# Fitting a helical minibinder to an acetyltransferase surface

How do you cover a greasy patch of protein that has charged groups all around it? Nonpolar side chains gain from escaping water, while charges pay for burial unless they find a partner. This site on an N-acetyltransferase domain-containing protein from Actinocatenispora poses both problems, mixing leucines, prolines and aromatic rings with arginines and aspartates.

The target sequence is: MISVRPVPPDDAALTTLGVADPPPWALCLLAERDGTAVGCCVLTGAPPGPPGVVELVRIDTLVVLPGVAGAERALLTAAERFAARLGASAVLLAEYRPGIEVAGYRPTDDGYRKPLPQR

The starting design is a 67-residue minibinder that meets it with two helices: MSEIEAIIENFKWQVQFLAGTLEDKYEEYKRTGNRGEFLRDVETLVRLYEEHARSFRRRIRRALRRQ

Predicted starting complex, target first:
């Protein structure tokens, strides 16, 4: 089972996964399997700013270890649920990932967006 | 956005994420009636809140020293 939790931006697991110096306002999520870090992602508002008024949550970075089934899905699901709770209308994935269209992301001028159910 | 404002906004999002996790755990408890599982989930969340609060304090102290 993959669990997802926030970590401080200076957490050593982020560096180990290859994420250095995330923006200090970013929400950093860590995916774990049996207590072992297997992926992470970095979330910001779009435009970057206070999270109190957020139209769009941006996934700036998404890293998963090779061969860990379900880690990417768990991180995307956690980001999408968080964004929905904030009242954001969509999640923006900044970088293409194979198969992301199946997860409901569509290309746009600024990356790949997935609309979120409102209310 | 100043460094201190950014640290504050980061902490607010961390707490908000964890509040959502708590809501999810309570909804699961309502479906299953599993008191032991829910208590373990609450204890885990308390430890995470404490970890994030300590990190927040450390980051603020560091930022104030750099001013």

Every structure and binding verdict here is computed, not measured. Each mutant is made from the best design so far, the incumbent, and compared with it. Replacements are always in the binder.

## Across the two helices

In the binder, Glu9 has no steady partner, the Gly20 backbone hydrogen-bonds to target Arg85, and Glu51 forms a salt bridge with target Arg5 while lying near the like charge of target Asp11. Is combining p.Glu9Trp, p.Gly20Gln and p.Glu51Tyr harmful or helpful to the complex? Very harmful, the prediction says.

Trp9 reaches target Pro48 and Val54, Gln20 meets target Phe82 and Arg85, and Tyr51 lies against target Pro8, Pro9 and Asp10, while binder Asn10 loses target Pro9. The new packing may not repay the lost hydrogen bond and salt bridge, though no single replacement can be blamed.

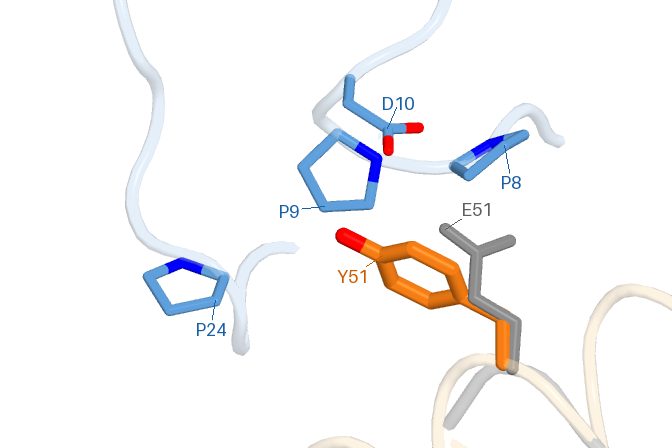
Position 51 in p.Glu51Tyr, with the old binder laid onto the new pose, the old side chain gray, the new one orange, and target Pro8, Pro9, Asp10 and Pro24 blue. Here and below, any dashes link polar atoms that lie close in one sampled model; the discussion ignores those that don't recur across predictions.

Binder Phe17, on the first helix, sits among target Pro6, Leu27, Leu29, Ala78 and Phe82. Does p.Phe17Met weaken binding? Yes, predicted binding falls sharply. Methionine keeps these neighbours except Ala78, but a flexible chain probably fills this nonpolar hollow less well than a rigid ring.

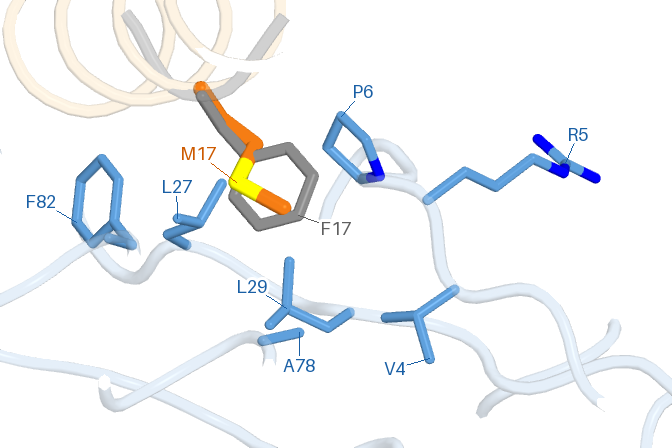
The p.Phe17Met replacement amid target Pro6, Leu27, Leu29, Ala78 and Phe82.

Binder Glu9, earlier on that helix, makes no lasting target contact. Would you expect p.Glu9Gly to help the binder engage? No, modelled engagement seems unaffected, and the incumbent stays. Glycine finds no partner either, so there is apparently little to lose.

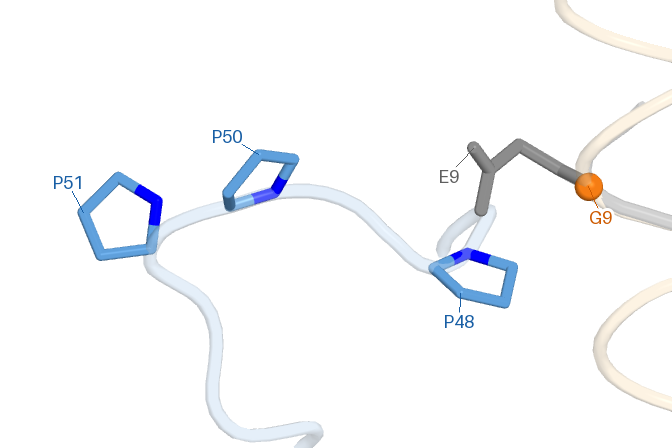
The p.Glu9Gly replacement with target Pro48, Pro50 and Pro51.

## Along the target's proline-rich loops

Binder Asn10 rests against target Pro9 and Trp25 and hydrogen-bonds to the backbone of target Ala26. Is p.Asn10Ser harmful or helpful? It is predicted to help, and this mutant becomes the incumbent.

Serine gives up target Pro9 but keeps the other interactions, and binder Phe17 gains contact with target Arg5. A shorter side chain making the same backbone bond may let the helix settle more comfortably.

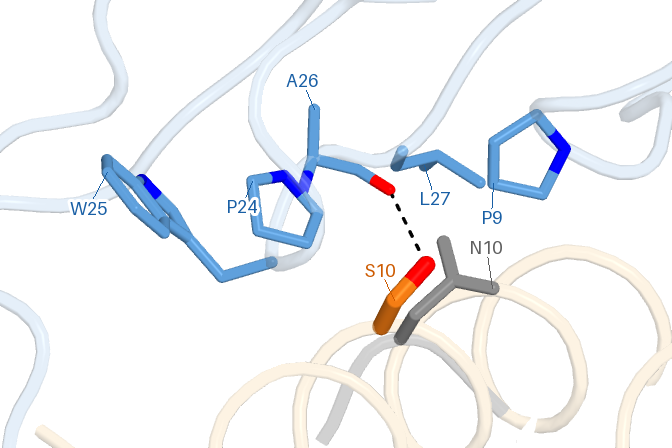
The p.Asn10Ser replacement with target Pro9, Pro24, Trp25, Ala26 and Leu27.

Binder Ser10 now holds target Trp25 and Ala26. Binder Trp13 spans target Leu27, Leu43, Thr44, Gly45, Val54, Phe82 and Leu86, and binder Leu48 leans on target Arg5. Do p.Ser10Asn, p.Trp13Phe and p.Leu48Gln together weaken binding? Yes, computed binding is weaker.

Asn10 recovers target Pro9 and Gln48 still meets target Arg5, which binder Phe17 loses. Phe13 reaches only target Ala46, Phe82 and Leu86. Both the smaller ring and the reversal of the earlier gain could contribute.

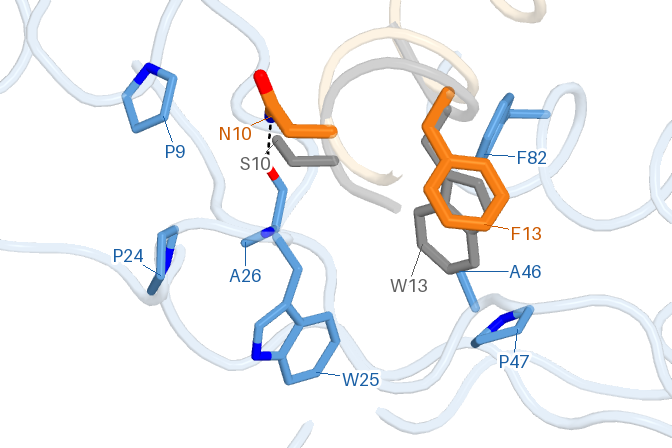
The p.Trp13Phe and p.Ser10Asn replacements with target Pro9, Trp25, Ala26, Ala46 and Phe82.

On the binder's second helix, Ser55 touches target Pro8. Should p.Ser55Ala improve engagement? No, the prediction is about the same, so serine stays. Alanine touches the same proline, suggesting that the hydroxyl adds little.

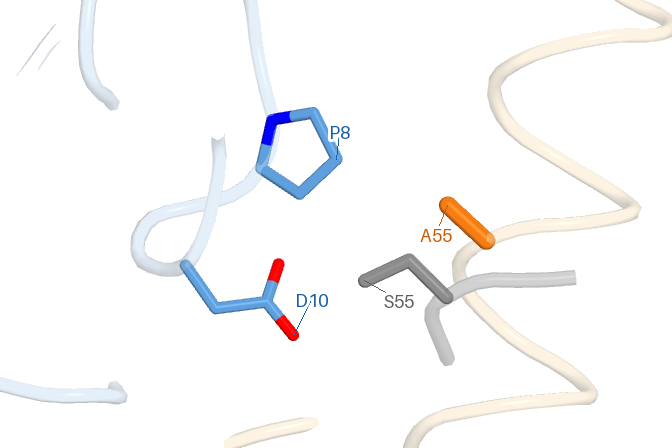
The p.Ser55Ala replacement with target Pro8 and Asp10.

## Between the target's strands and helix

Binder Ser10 contacts target Trp25 and Ala26, and binder Gln16 grazes target Phe82 and Leu86. Next door, Phe17 occupies the hollow around target Leu27 and Leu29. Do p.Ser10Arg, p.Gln16Arg and p.Phe17Tyr harm or help the complex? They harm the predicted complex severely.

The mutant cannot be placed reliably, so its contacts are unknown. Crowding at position 10, added positive charge near the target's arginines and a buried tyrosine hydroxyl are all possible causes.

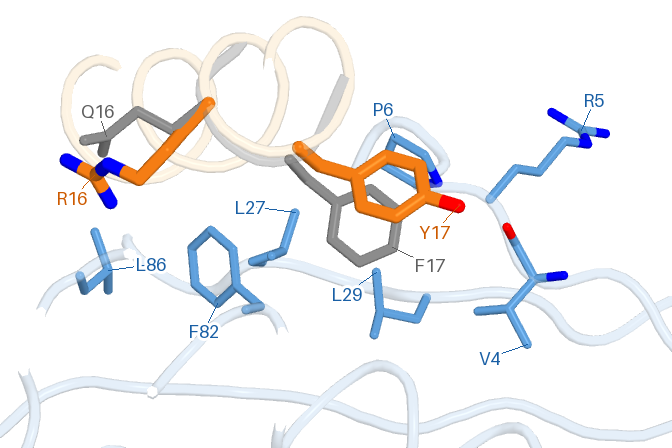
The p.Phe17Tyr and p.Gln16Arg replacements laid onto the incumbent's pose, with target Pro6, Leu27, Leu29, Phe82 and Leu86.

With binder Gln16 skimming target Phe82 and Leu86, binder Phe17 in its hollow and binder Ser55 against target Pro8, do p.Gln16Tyr, p.Phe17Ile and p.Ser55Lys weaken binding? Yes, it is predicted to be much weaker. No trustworthy arrangement emerges. Branched isoleucine may be a poor substitute for a flat ring, but the larger side chains at 16 and 55 could also interfere.

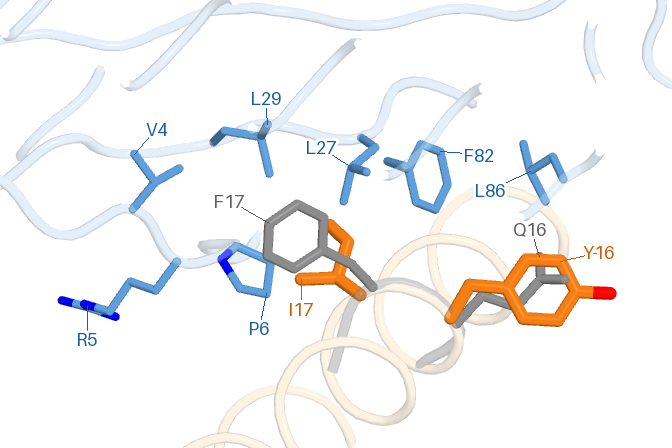
The p.Phe17Ile and p.Gln16Tyr replacements laid onto the incumbent's pose, with target Pro6, Leu27, Leu29, Phe82 and Leu86.

Binder Trp13 stretches from the target strand carrying Leu43, Thr44 and Gly45 to the helix carrying Phe82 and Leu86. Would you expect p.Trp13Phe alone to help? No, it should greatly hinder engagement, according to the prediction.

Phenylalanine keeps target Leu27, Phe82 and Leu86 but loses that strand and Val54. Being aromatic seems insufficient without tryptophan's reach. The earlier mutant containing this replacement suffers less, a difference the contacts do not clearly explain.

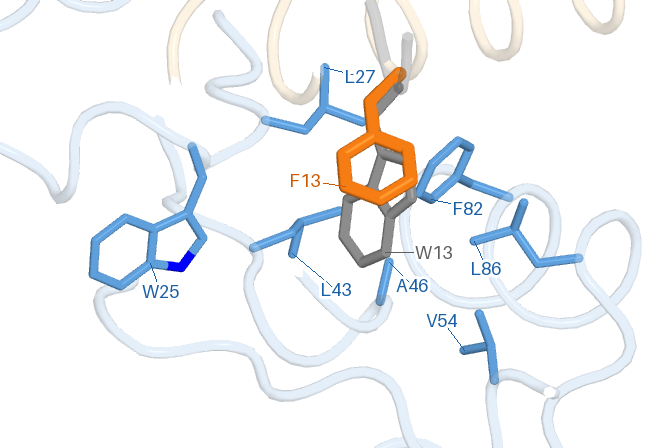
The p.Trp13Phe replacement with target Leu27, Leu43, Val54, Phe82 and Leu86.

## The rim and the middle of the site

Binder Ile7 only brushes target Pro24. Is p.Ile7Val harmful or helpful? Neither: it is computed to be roughly neutral and is not kept. Valine makes the same glancing contact, so the extra carbon probably does little at the interface.

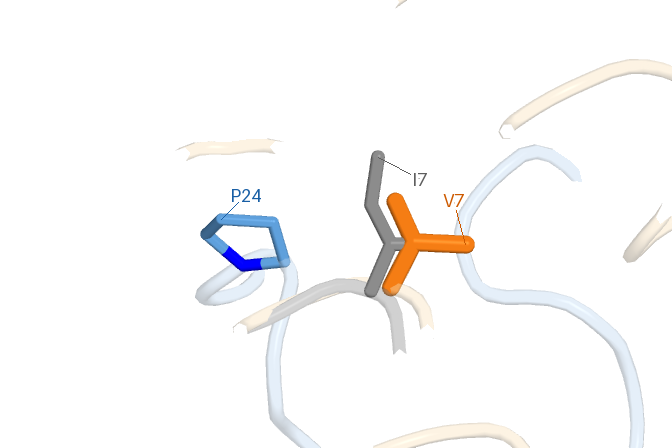
The p.Ile7Val replacement beside target Pro24.

In the incumbent, Glu9 lightly touches target Trp25, Gln14 lies against target Leu27, and Glu51 meets target Pro8 near target Asp11. Do p.Glu9Lys, p.Gln14Ser and p.Glu51Leu weaken binding? Yes, expected binding drops steeply.

Without a dependable placement, contacts cannot explain why. Removing acids and adding lysine makes the binder more positive, while serine may fall short of target Leu27, but these effects cannot be separated.

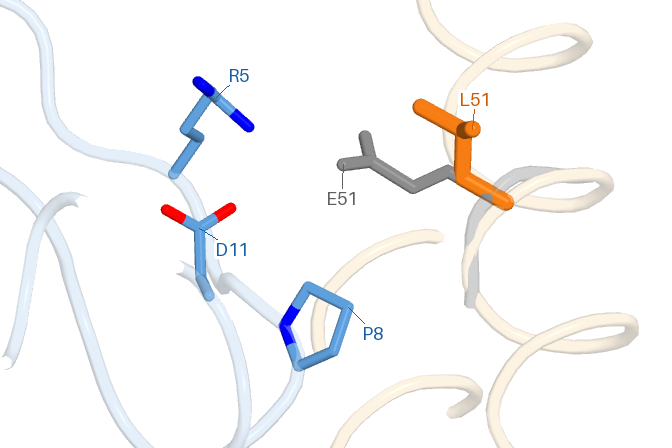
The p.Glu51Leu replacement laid onto the incumbent's pose, with target Arg5, Pro8 and Asp11.

Binder Phe17 touches target Arg5, Pro6, Leu27, Leu29, Ala78 and Phe82. Might p.Phe17Val aid engagement? No, it is predicted to hinder it badly, leaving the binder's position uncertain. Valine is probably too short for the hollow, and it is less at home in a helix. Together with the methionine result, this suggests that shape matters as well as greasiness.

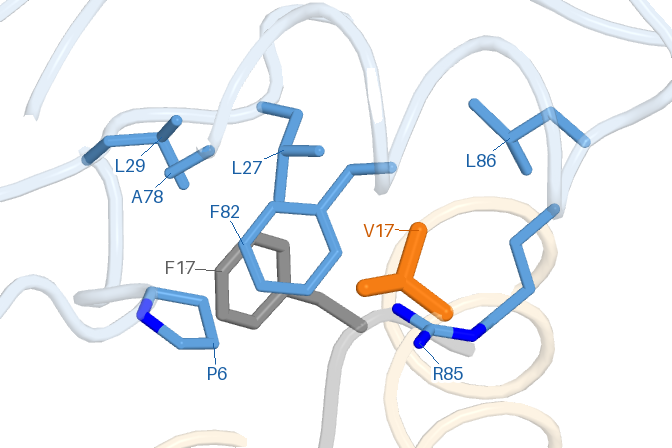
The p.Phe17Val replacement with target Pro6, Leu27, Leu29, Ala78 and Phe82.

Met1, at the binder's tip, rests on target Trp25. Binder Trp13 bridges the target's strands and helix, and binder Gln16 just reaches target Phe82 and Leu86. Are p.Met1Phe, p.Trp13Val and p.Gln16Val harmful or helpful together? Very harmful in the calculation, which yields no convincing pose. Losing the large ring is a plausible cause, given that even phenylalanine serves poorly at 13, although the other replacements may share the blame.

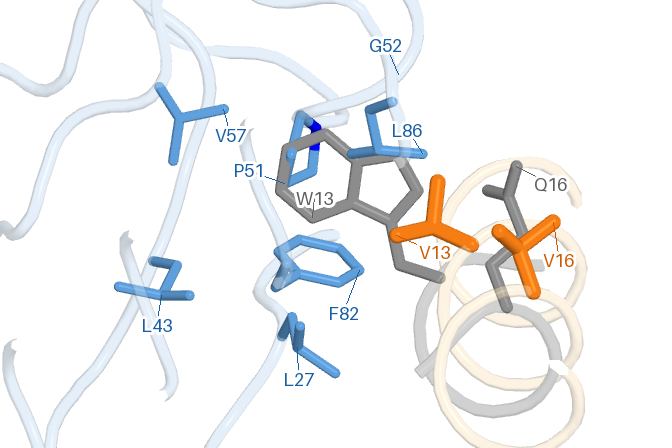
The p.Trp13Val and p.Gln16Val replacements with target Leu27, Leu43, Val57, Phe82 and Leu86.

## Around target Trp25, Pro6 and Phe82

Binder Ala6 nestles against target Pro24 and Trp25. Does p.Ala6Trp weaken binding? Yes, the modelled binding is weaker. Tryptophan finds no additional partners, and binder Phe17 loses target Arg5. The extra bulk may nudge the helix out of its preferred seat.

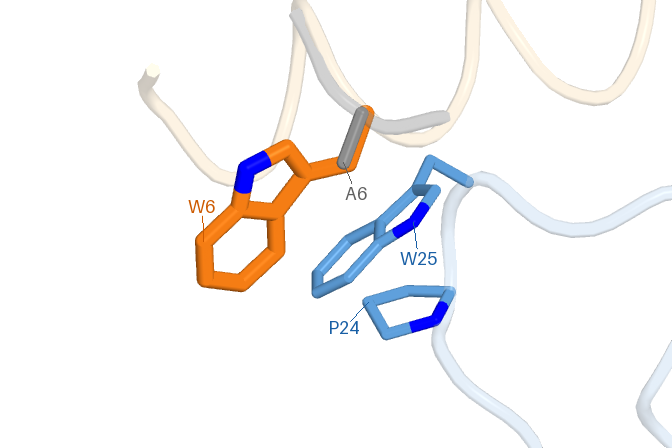
The p.Ala6Trp replacement with target Pro24 and Trp25.

Binder Ile4 has no consistent target contact. Binder His52 hydrogen-bonds to the backbone of target Pro6 and lies along Pro6, Val7 and Pro8, the last of which binder Ser55 also touches. Would you expect p.Ile4Pro, p.His52Asn and p.Ser55Ala to help? Yes, predicted engagement improves, and all three pass into the new incumbent.

Pro4 has no steady partner, Asn52 keeps the backbone bond without histidine's packing, and Ala55 stays on target Pro8. Elsewhere, binder Gln14 gains target Pro6, and binder Phe17 trades target Arg5 for Val4. Binder Arg59 gains target Asp10 while losing its hydrogen bond to the backbone of target Pro24.

A smaller hydrogen-bond donor at 52 may allow a better fit, or proline may alter the start of the first helix. Since p.Ser55Ala alone is neutral, the gain probably involves at least one of the other replacements.

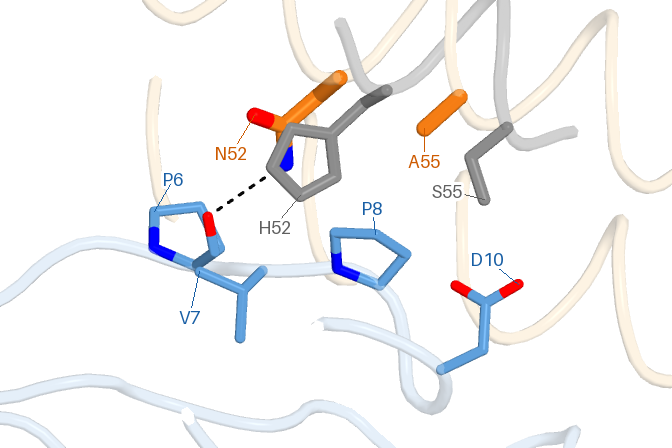
The p.His52Asn and p.Ser55Ala replacements with target Pro6, Val7, Pro8 and Asp10.

Binder Trp13 now contacts target Leu27, Leu43, Thr44, Phe82 and Leu86. Binder Gln16 skirts the last two, and binder Leu48 meets target Arg5. Do p.Trp13Asp, p.Gln16His and p.Leu48Met weaken binding? Yes, the predicted loss is large.

His16 settles against target Phe82 and Leu86 and Met48 keeps target Arg5, but Asp13 retains only target Leu27 and Phe82. A short, charged side chain in nonpolar surroundings is a likely liability, though it is not tested alone.

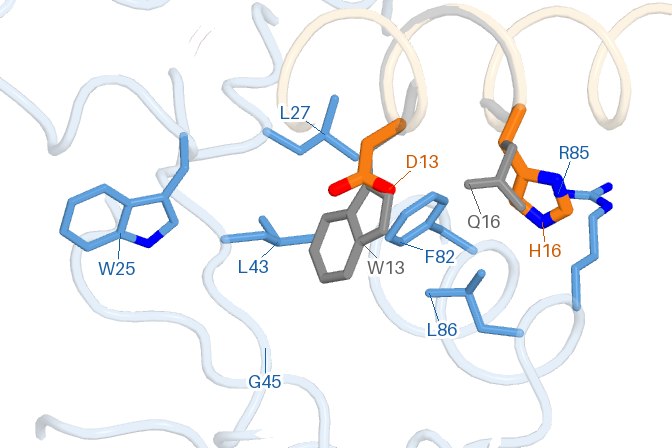
The p.Trp13Asp and p.Gln16His replacements with target Leu27, Leu43, Phe82, Arg85 and Leu86.

## The whole interface

The best design carries p.Ile4Pro, p.Asn10Ser, p.His52Asn and p.Ser55Ala. It is predicted to be far better than the start, and its interface is modelled with confidence.

Its sequence is: MSEPEAIIESFKWQVQFLAGTLEDKYEEYKRTGNRGEFLRDVETLVRLYEENARAFRRRIRRALRRQ

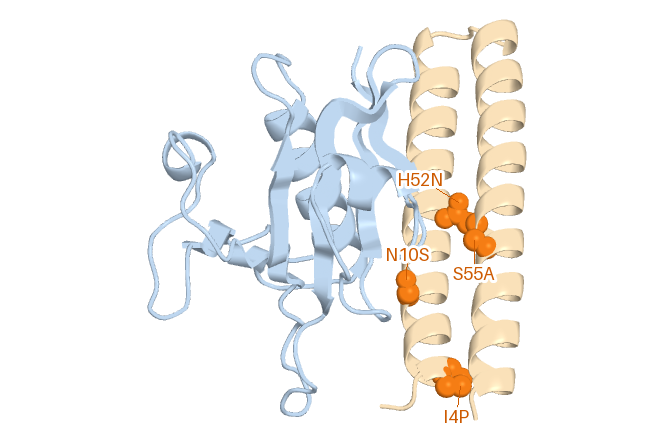
The final complex, with the target pale blue, the binder pale orange and side chains that differ from the start as orange spheres.

The predictions favor an aromatic pair on the binder's first helix: Trp13 reaching from target Leu43 to Phe82 and Leu86, and Phe17 filling the hollow lined by target Pro6, Leu27, Leu29 and Ala78. Around this pair, they favor compact residues. Binder Ser10 and Asn52 hydrogen-bond to the target backbone at Ala26 and Pro6, respectively, and binder Ala6 fits against target Pro24 and Trp25.

The favored design also matches charges at the rim, although these pairs are not tested individually. Binder Glu23 and Asp24 pair with target Arg85, and Asp24 also with target Arg81. Binder Glu51 pairs with target Arg5, and binder Arg58 and Arg59 with target Asp10.

Binder positions 7, 9 and 55 each tolerate the smaller residue tried there. What the predictions discourage is bulk at 6, a smaller or charged side chain at 13, and trading the phenyl ring at 17 for an aliphatic chain.